Substitutions in a nanobody designed against a Pirellulaceae Trm112 family protein

Target, a Trm112 family protein from Pirellulaceae: MIDEKLLKWVRCPITGQNLHPADDSLLTALNEKISAGDLRDRSDQLVGESLQGGLVSENAEYLYPVRGGIPSLVADAAIELGD

Starting nanobody (VHH), numbered sequentially along the chain: EVQLVESGGGVVQPGGSLRLSCVASRISFPINPMAWYRQTPGNQRDWLATISSRGRESYADSVKGRFTVSRDNAKNTVYLQMNSLRPEDTALYYCRDFPNGYWGQGTLVTVSS

Here is the predicted structure of the unmutated complex.
């Protein structure tokens, strides 16, 4: 789990917006897509492992996976929500 | 499937207020982020505000301090309270759910004297 106090120091690499932890309901919805083989990141790579967490941009359009407490804070690893 | 219906738009004078509603209908209201956007003719839809399932609010700089997003999960409804309206707020206003990205039909807000 990401220490939420550190979130004020990180920004969405695409929009510059602050990032917030994804709610459990969002993670559940995304993990259903992952198990169905229906989720790709911005580099067009299939997301094959379930998400333990995510950091979401303020506009909710981008999510960055968090695995083992480590966020993938690069534009290519972003998951575009609403696609 | 989720259907989103916006309402509450209308004609208002500068400085006025409106409250928009977005009702999510169907089998289950996803407890996911919901957002408001607006669109003027010939332009892309601009993000305005987001509210998380737990009620965390985020705002675009252009509306911060004037608009307030809220939600009532028991009613599957998201609201946008718009205060201190300006002519440049004239637009078609949409709500959007995530992660699926469904859009409503929009509700028109016109701010003119």
């Amino acid at each position: 789990m990401i220490d939420e106090k550190l979130l004020k120091w990180v920004r969405c690499p695409i929009t510059g917006q602050n990032l917030h932890p994804a709610d459990d309901s969002l993670l559940t919805a995304l993990n259903e897509k992952i198990s169905a083989g229906d989720l790709r990141d911005r580099s067009d790579q299939l997301v094959g492992e379930s998400l333990q967490g995510g950091l979401v941009s303020e506009n909710a359009e981008y999510l960055y996976p968090v695995r083992g407490g480590i966020p993938s804070l690069v534009a290519d690893a972003a998951i575009e929500l609403g696609d | 499937e989720v259907q989103l219906v916006e309402s509450g738009g209308g004609v208002v004078q500068p400085g006025g207020s409106l409250r928009l509603s977005c009702v999510a209908s169907r089998i289950s209201f996803p407890i996911n982020p919901m957002a408001w956007y607006r669109q003027t003719p010939g332009n892309q839809r601009d993000w305005l505000a987001t509210i998380s399932s737990r009620g965390r609010e985020s705002y675009a700089d252009s509306v911060k301090g004037r608009f307030t997003v809220s939600r009532d999960n028991a009613k599957n409804t998201v609201y946008l309270q718009m205060n201190s309206l300006r002519p440049e707020d004239t637009a078609l206003y949409y709500c959007r759910d995530f992660p699926n990205g469904y859009w409503g039909q929009g509700t028109l807000v016109t701010v003119s004297s």

All structures and effects on binding described here are computed predictions, not measurements.

1. S52T in CDR2 combined with F98Q in CDR3 is predicted to be very harmful. Binder S52 only grazes target D23, whereas F98 packs against target A60, E61, L81 and G82. The mutant has no reliable binding pose. Replacing a well-packed aromatic ring with a polar amide is a plausible cause, although the two substitutions are not separated here. The starting design remains the incumbent.

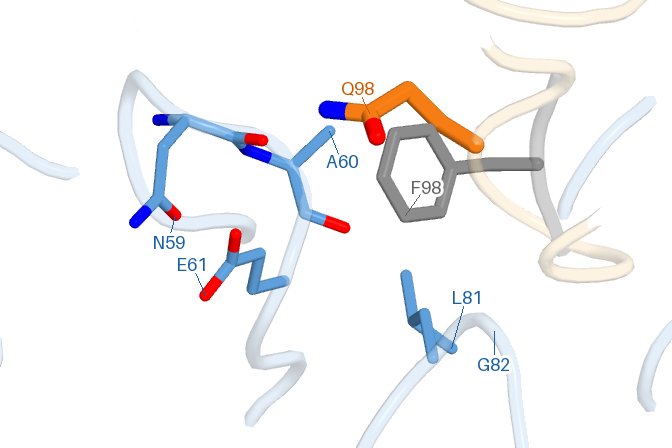
F98Q near target A60, E61, L81 and G82, with the mutant overlaid on the earlier pose (old side chain gray, new side chain orange, target residues blue). Dashes in these pictures mark polar contacts in a single prediction; the text counts only contacts that most of the models share.

2. F29I, in CDR1, is expected to hurt and is not kept. Neither side chain contacts the target steadily, yet the pose shifts. Binder P33 leaves target L26, and binder T50 and R54 lose hydrogen bonds to target E58 and D23. The phenylalanine may act indirectly by supporting the shape of its loop.

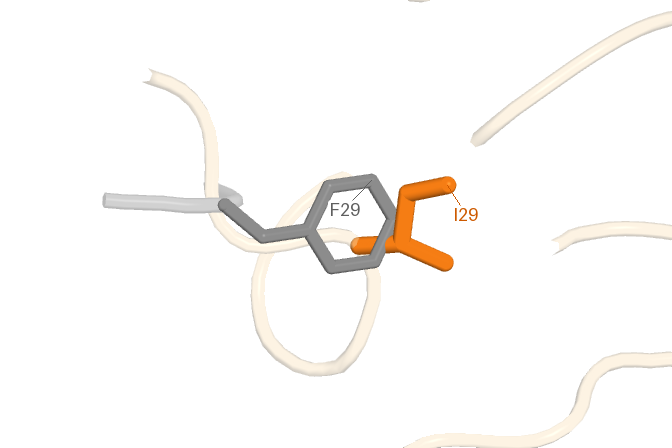
F29I, with the old binder overlaid on the new pose and no target residue near enough to draw.

3. P33V, in CDR1, is predicted to be helpful, and this mutant becomes the incumbent. The proline packs against target L26, while the valine only brushes target L26 and A60, so the contacts do not explain the gain. Valine may relax the loop backbone while keeping the position nonpolar.

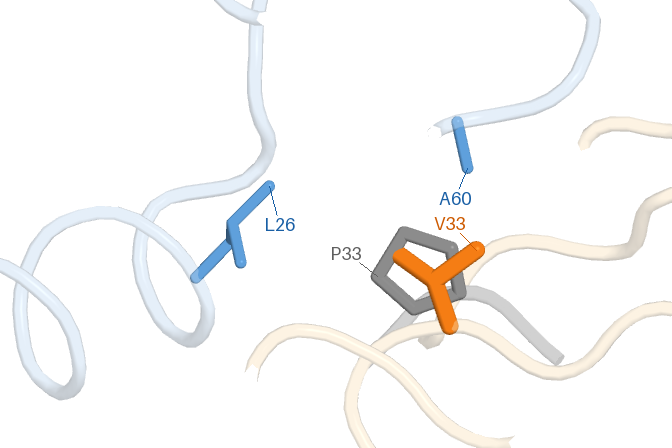
P33V beside target L26 and A60.

4. The CDR3 substitution P99A is expected to hurt severely. Binder P99 lies against target L26, A29, L30 and K33, on a helix, and its backbone hydrogen-bonds to that of target G82. With alanine, no dependable pose is found. A lone methyl group may offer too little nonpolar surface or backbone restraint, and the incumbent stands.

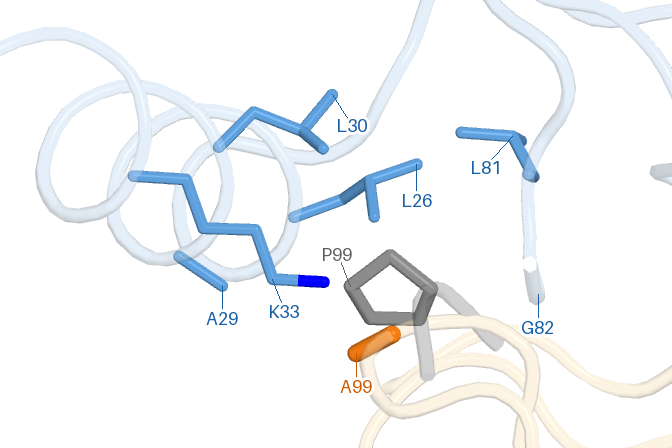
P99A with target L26, A29, L30, K33, L81 and G82.

5. R96K together with F98L, both in CDR3, is predicted to be strongly harmful and is discarded. Binder R96 forms a salt bridge with target E61 and a hydrogen bond to the target G82 backbone, whereas lysine merely skims target L81 and G82. Leucine makes a backbone hydrogen bond to G82 but loses the phenylalanine's packing. Binder P99 also lifts off target A29 and L30. Preserving charge and hydrophobicity appears insufficient, though the blame cannot be divided.

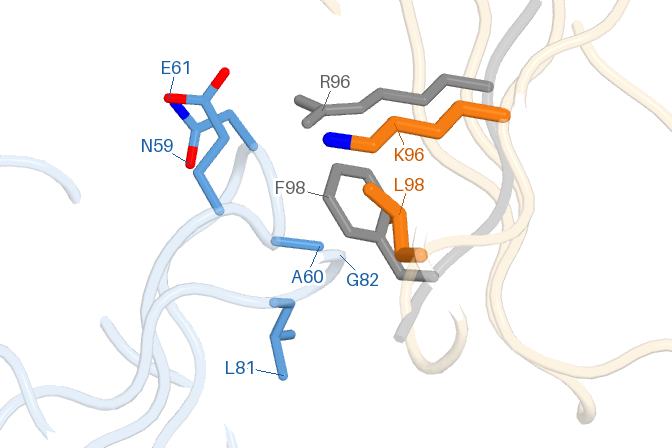
R96K and F98L with target A60, E61, L81 and G82.

6. S58Y, in CDR2, is predicted to be harmless but brings no gain, so it is not adopted. The serine rests against target E58. Tyrosine keeps that contact and also packs against and hydrogen-bonds to target H20, while binder R56 loses its own packing on H20. This trade may explain the unchanged outcome.

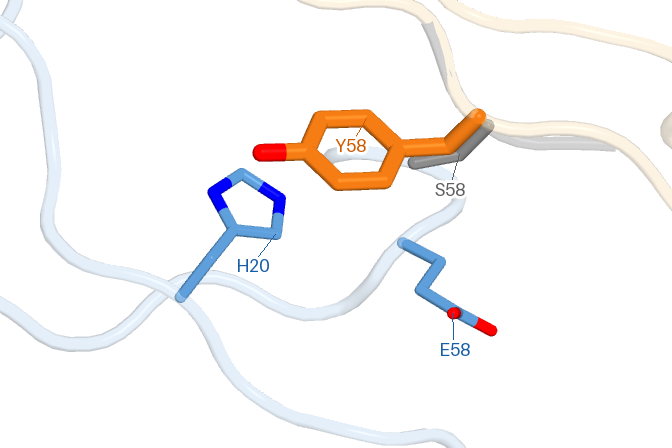
S58Y with target H20 and E58.

7. With R54H, in CDR2, the expected effect is neutral, and the incumbent is retained. Both residues pack against target D23 and hydrogen-bond to it through their backbone, and histidine adds another hydrogen bond. A full positive charge seems dispensable here, perhaps because the backbone contact does not depend on it.

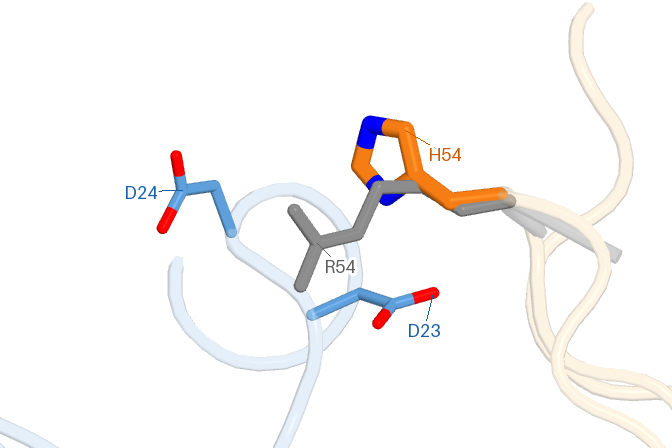
R54H with target D23 and D24.

8. N32S, in CDR1, is expected neither to help nor to hurt, and is not carried forward. The asparagine hydrogen-bonds to target S25 and packs against target S25 and L26, whereas serine makes no lasting contact. These interactions apparently contribute little net benefit.

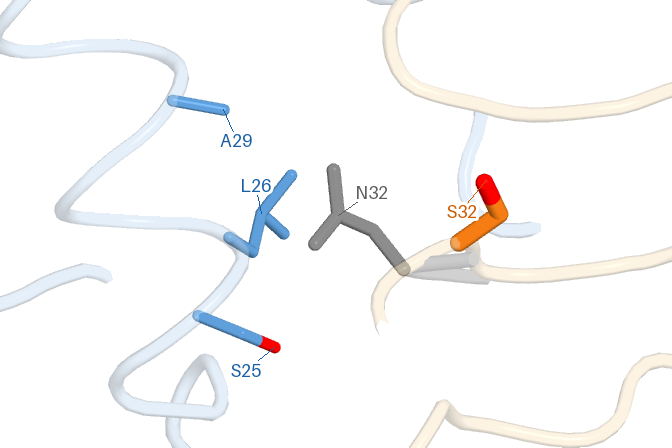
N32S with target S25, L26 and A29.

9. Pairing S52N in CDR2 with P99R in CDR3 is predicted to be highly harmful. In the incumbent, binder S52 hydrogen-bonds to target D23 and binder P99 covers the helix from target L26 to K33. The mutant finds no convincing pose and is dropped. A long, charged arginine may suit that largely nonpolar patch poorly, especially near target K33, but the asparagine could also contribute.

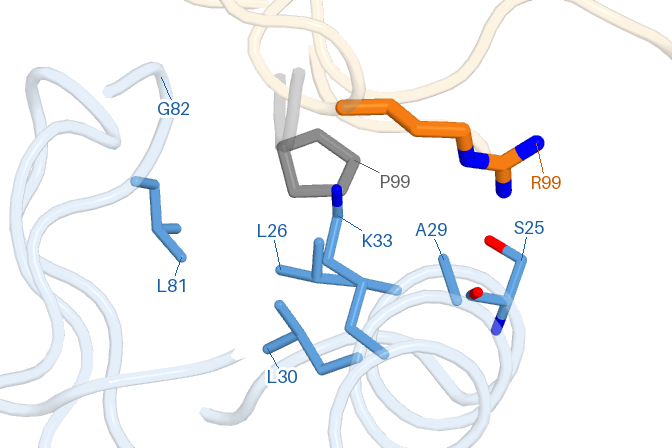
P99R near target L26, A29, L30 and K33, with the mutant overlaid on the earlier pose.

10. R54K in CDR2 with G101R in CDR3 is expected to hurt greatly, leaving the incumbent in place. Lysine preserves the contacts of binder R54 with target D23. Binder G101 only grazes target G82, while arginine reaches target D83 and forms a salt bridge. However, the salt bridge from binder R96 to target E61 and the backbone bond from binder P99 to target G82 both disappear. This suggests that G101R disturbs CDR3, although it is not tested alone.

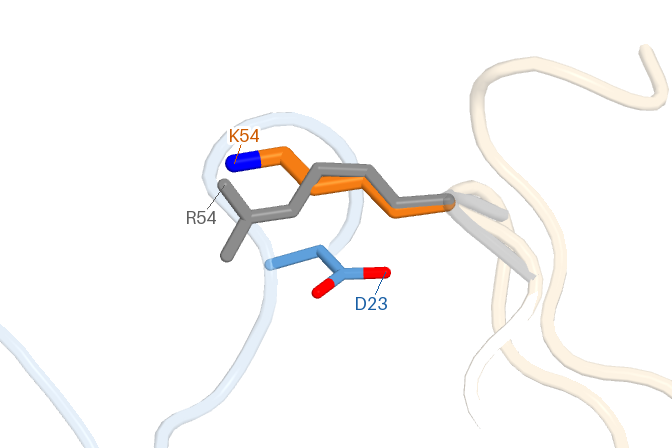
R54K beside target D23.

11. On its own, the CDR3 substitution G101N is predicted to be very harmful and is rejected. The glycine makes minimal contact with target G82, yet asparagine leaves the nanobody without a reliable pose. Glycine may permit a backbone conformation, or a close approach to the target, that a side chain obstructs.

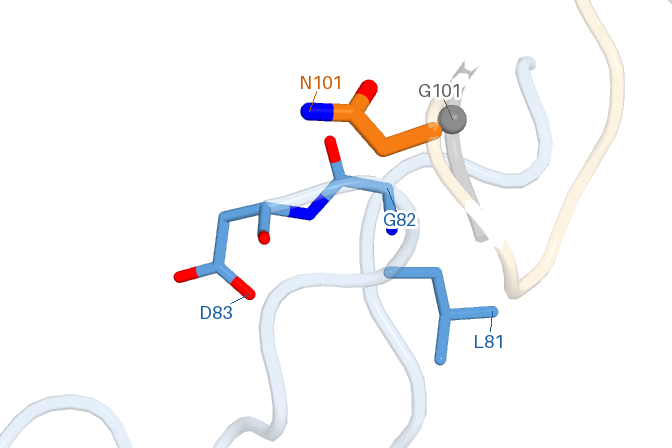
G101N near target L81, G82 and D83, with the mutant overlaid on the earlier pose.

12. S58G in CDR2 plus R96V in CDR3 is expected to hurt badly. Glycine removes the side chain that meets target E58, and valine cannot reproduce the arginine's bonds to target E61 and G82. No credible pose emerges. The lost salt bridge is a likely but unisolated cause, and the incumbent is unchanged.

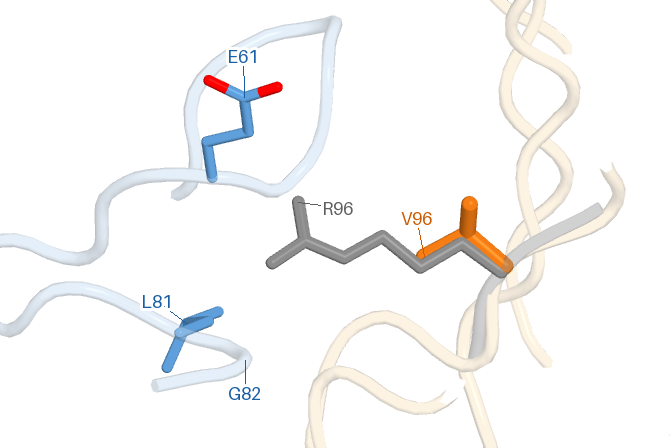
R96V near target E61, L81 and G82, with the mutant overlaid on the earlier pose.

13. S58Y in CDR2 with P99V in CDR3 is predicted to be helpful, and both enter the incumbent. Tyrosine again packs against target H20 as well as E58. Valine retains only target A29 among the proline's contacts. Binder F98 now makes the backbone hydrogen bond to target G82, and binder R96 loses its bond there. Because S58Y alone is neutral, the gain probably comes from P99V or from the combination. Branched valine may brace the loop better than alanine while letting it settle differently.

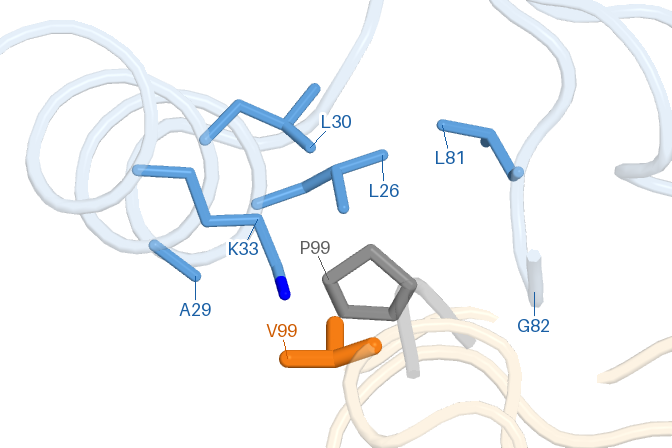
P99V with target L26, A29, L30, K33, L81 and G82.

14. The CDR1 substitution N32Y is predicted to be severely harmful and is set aside. Asparagine makes two hydrogen bonds to target S25 and touches target L26. Tyrosine instead packs against target S25 and A29, and the salt bridge from binder R96 to target E61 is lost. Since serine is tolerated here, the ring's bulk is a likelier problem than the missing hydrogen bonds.

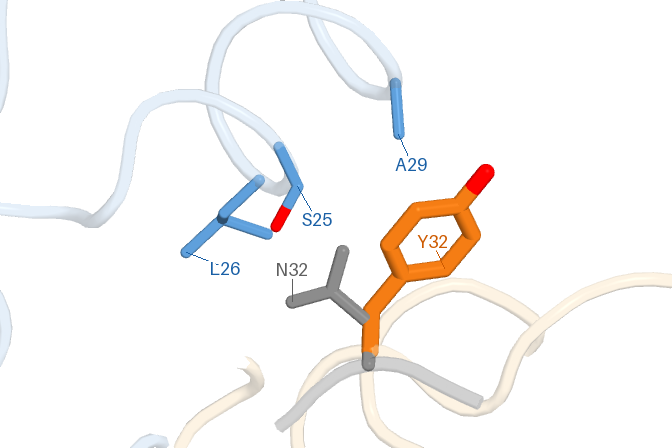
N32Y with target S25, L26 and A29.

15. T50D in CDR2 together with G101A in CDR3 is expected to hurt considerably, and neither is kept. Binder T50 hydrogen-bonds to the backbone of target E58, and binder G101 lies lightly against target G82. The mutant has no trustworthy pose. Aspartate would bring negative charge to an acidic loop, and alanine adds a side chain where asparagine is already disfavored, so either could be responsible.

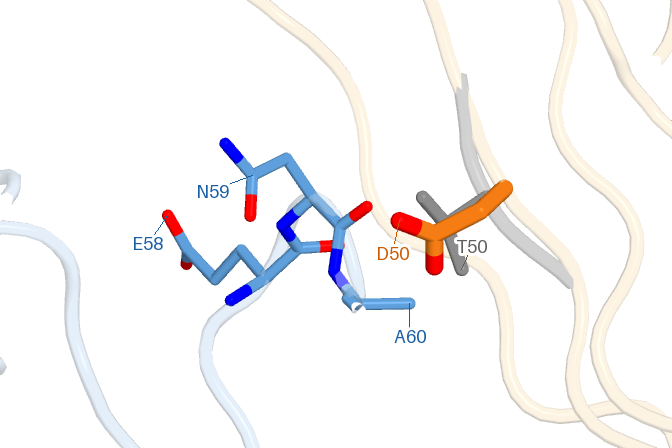
T50D near target E58, N59 and A60, with the mutant overlaid on the earlier pose.

16. S52T alone, in CDR2, is expected to help and joins the incumbent. The serine's hydrogen bond to target D23 gives way to light contact with target H20 and D23. Binder R56 gains a salt bridge to D23 and binder F29 packs against target A29, while binder N32 loses one bond to target S25. The benefit therefore seems indirect. It also points to F98Q as the damaging substitution in mutant 1, although the background differs.

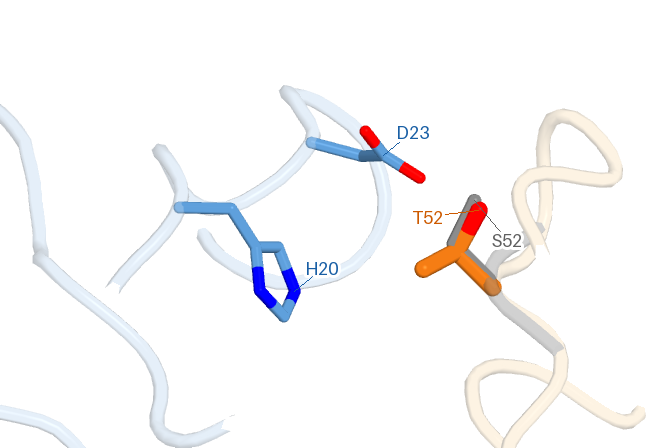
S52T with target H20 and D23.

17. Y58H, in CDR2, is predicted to be highly harmful, so the tyrosine stays. Histidine still packs against target H20 and E58 and adds a hydrogen bond to H20, so local contacts do not explain the result. Farther away, binder F29 leaves target A29 and E32, and binder F98 loses its packing on target G82, suggesting that the nanobody sits differently.

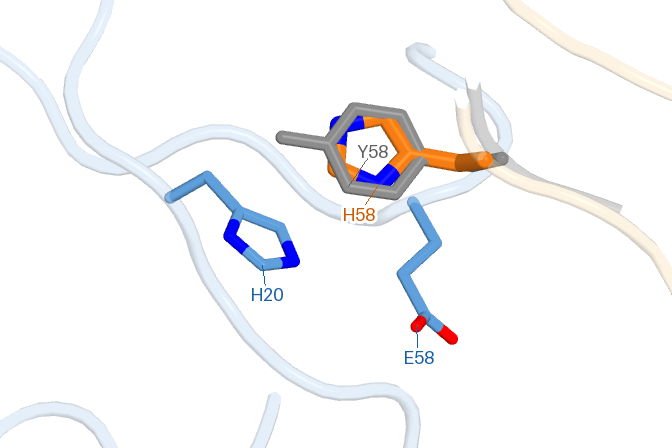
Y58H with target H20 and E58.

18. R96K with G101S, both in CDR3, is expected to hurt and is not adopted. The arginine's salt bridge to target E61 and hydrogen bond to the target L81 backbone are replaced by lysine contacts with target G82, against which serine also packs. Binder F29 loses target A29 and E32, and binder R56 loses its salt bridge to target D23. As in mutant 5, lysine does not engage E61, but its effect cannot be separated from that of serine.

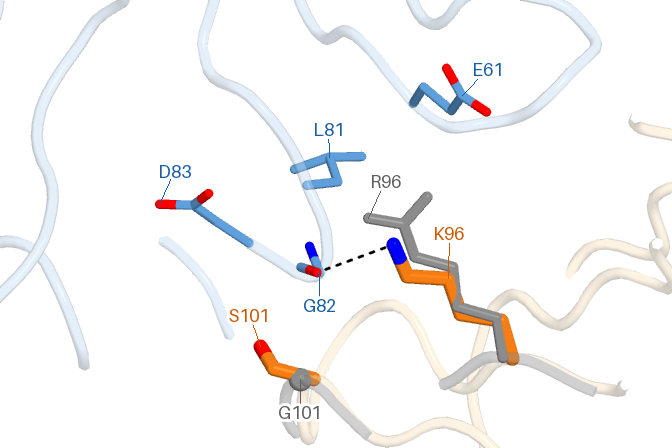
R96K and G101S with target E61, L81, G82 and D83.

The best design is mutant 16, which carries P33V, S52T, S58Y and P99V. Its interface is confidently modelled, and it is predicted to bind far better than the starting nanobody.

Final sequence: EVQLVESGGGVVQPGGSLRLSCVASRISFPINVMAWYRQTPGNQRDWLATITSRGREYYADSVKGRFTVSRDNAKNTVYLQMNSLRPEDTALYYCRDFVNGYWGQGTLVTVSS

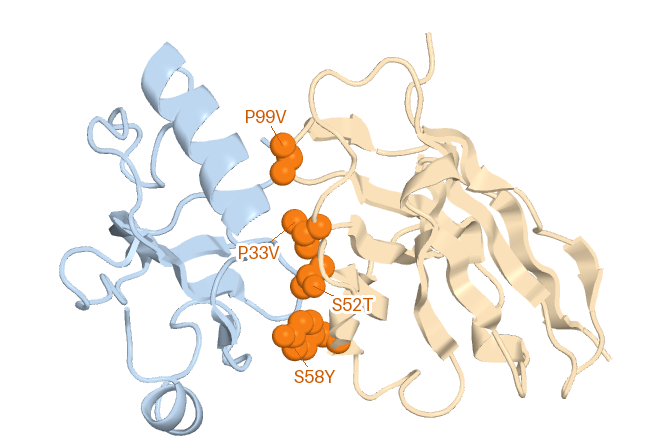
The final complex, with the target pale blue, the binder pale orange and side chains that differ from the start as orange spheres.

The predictions favor a binder that grips target E58 to E61 and the L81–G82 loop with CDR3, supported by CDR2 and the framework. Binder R96 pairs with target E61, and aromatic F98 covers target A60, E61, L81 and G82. Every mutant altering either fares worse, though always with a second substitution. Binder T50 hydrogen-bonds to the target E58 backbone, while the unvaried framework residues Y37 and W47 meet target E61 and target E58 and N59, respectively. Glycine is favored at binder position 101.

Along the target helix from S25 to K33, the predictions favor nonpolar residues, with valine at binder positions 33 and 99 and phenylalanine at 29, together with a small polar residue at 32. Around target H20 and D23, they favor threonine at binder position 52, which accompanies a salt bridge from binder R56, and tyrosine at 58, while position 54 accepts arginine or histidine.

The substitutions to avoid, according to these models, are isoleucine at binder position 29, a bulky ring at 32, histidine at 58, alanine at 99 and added side chains at 101. New contacts that come at the expense of the salt bridge from binder R96 to target E61 are consistently disfavored.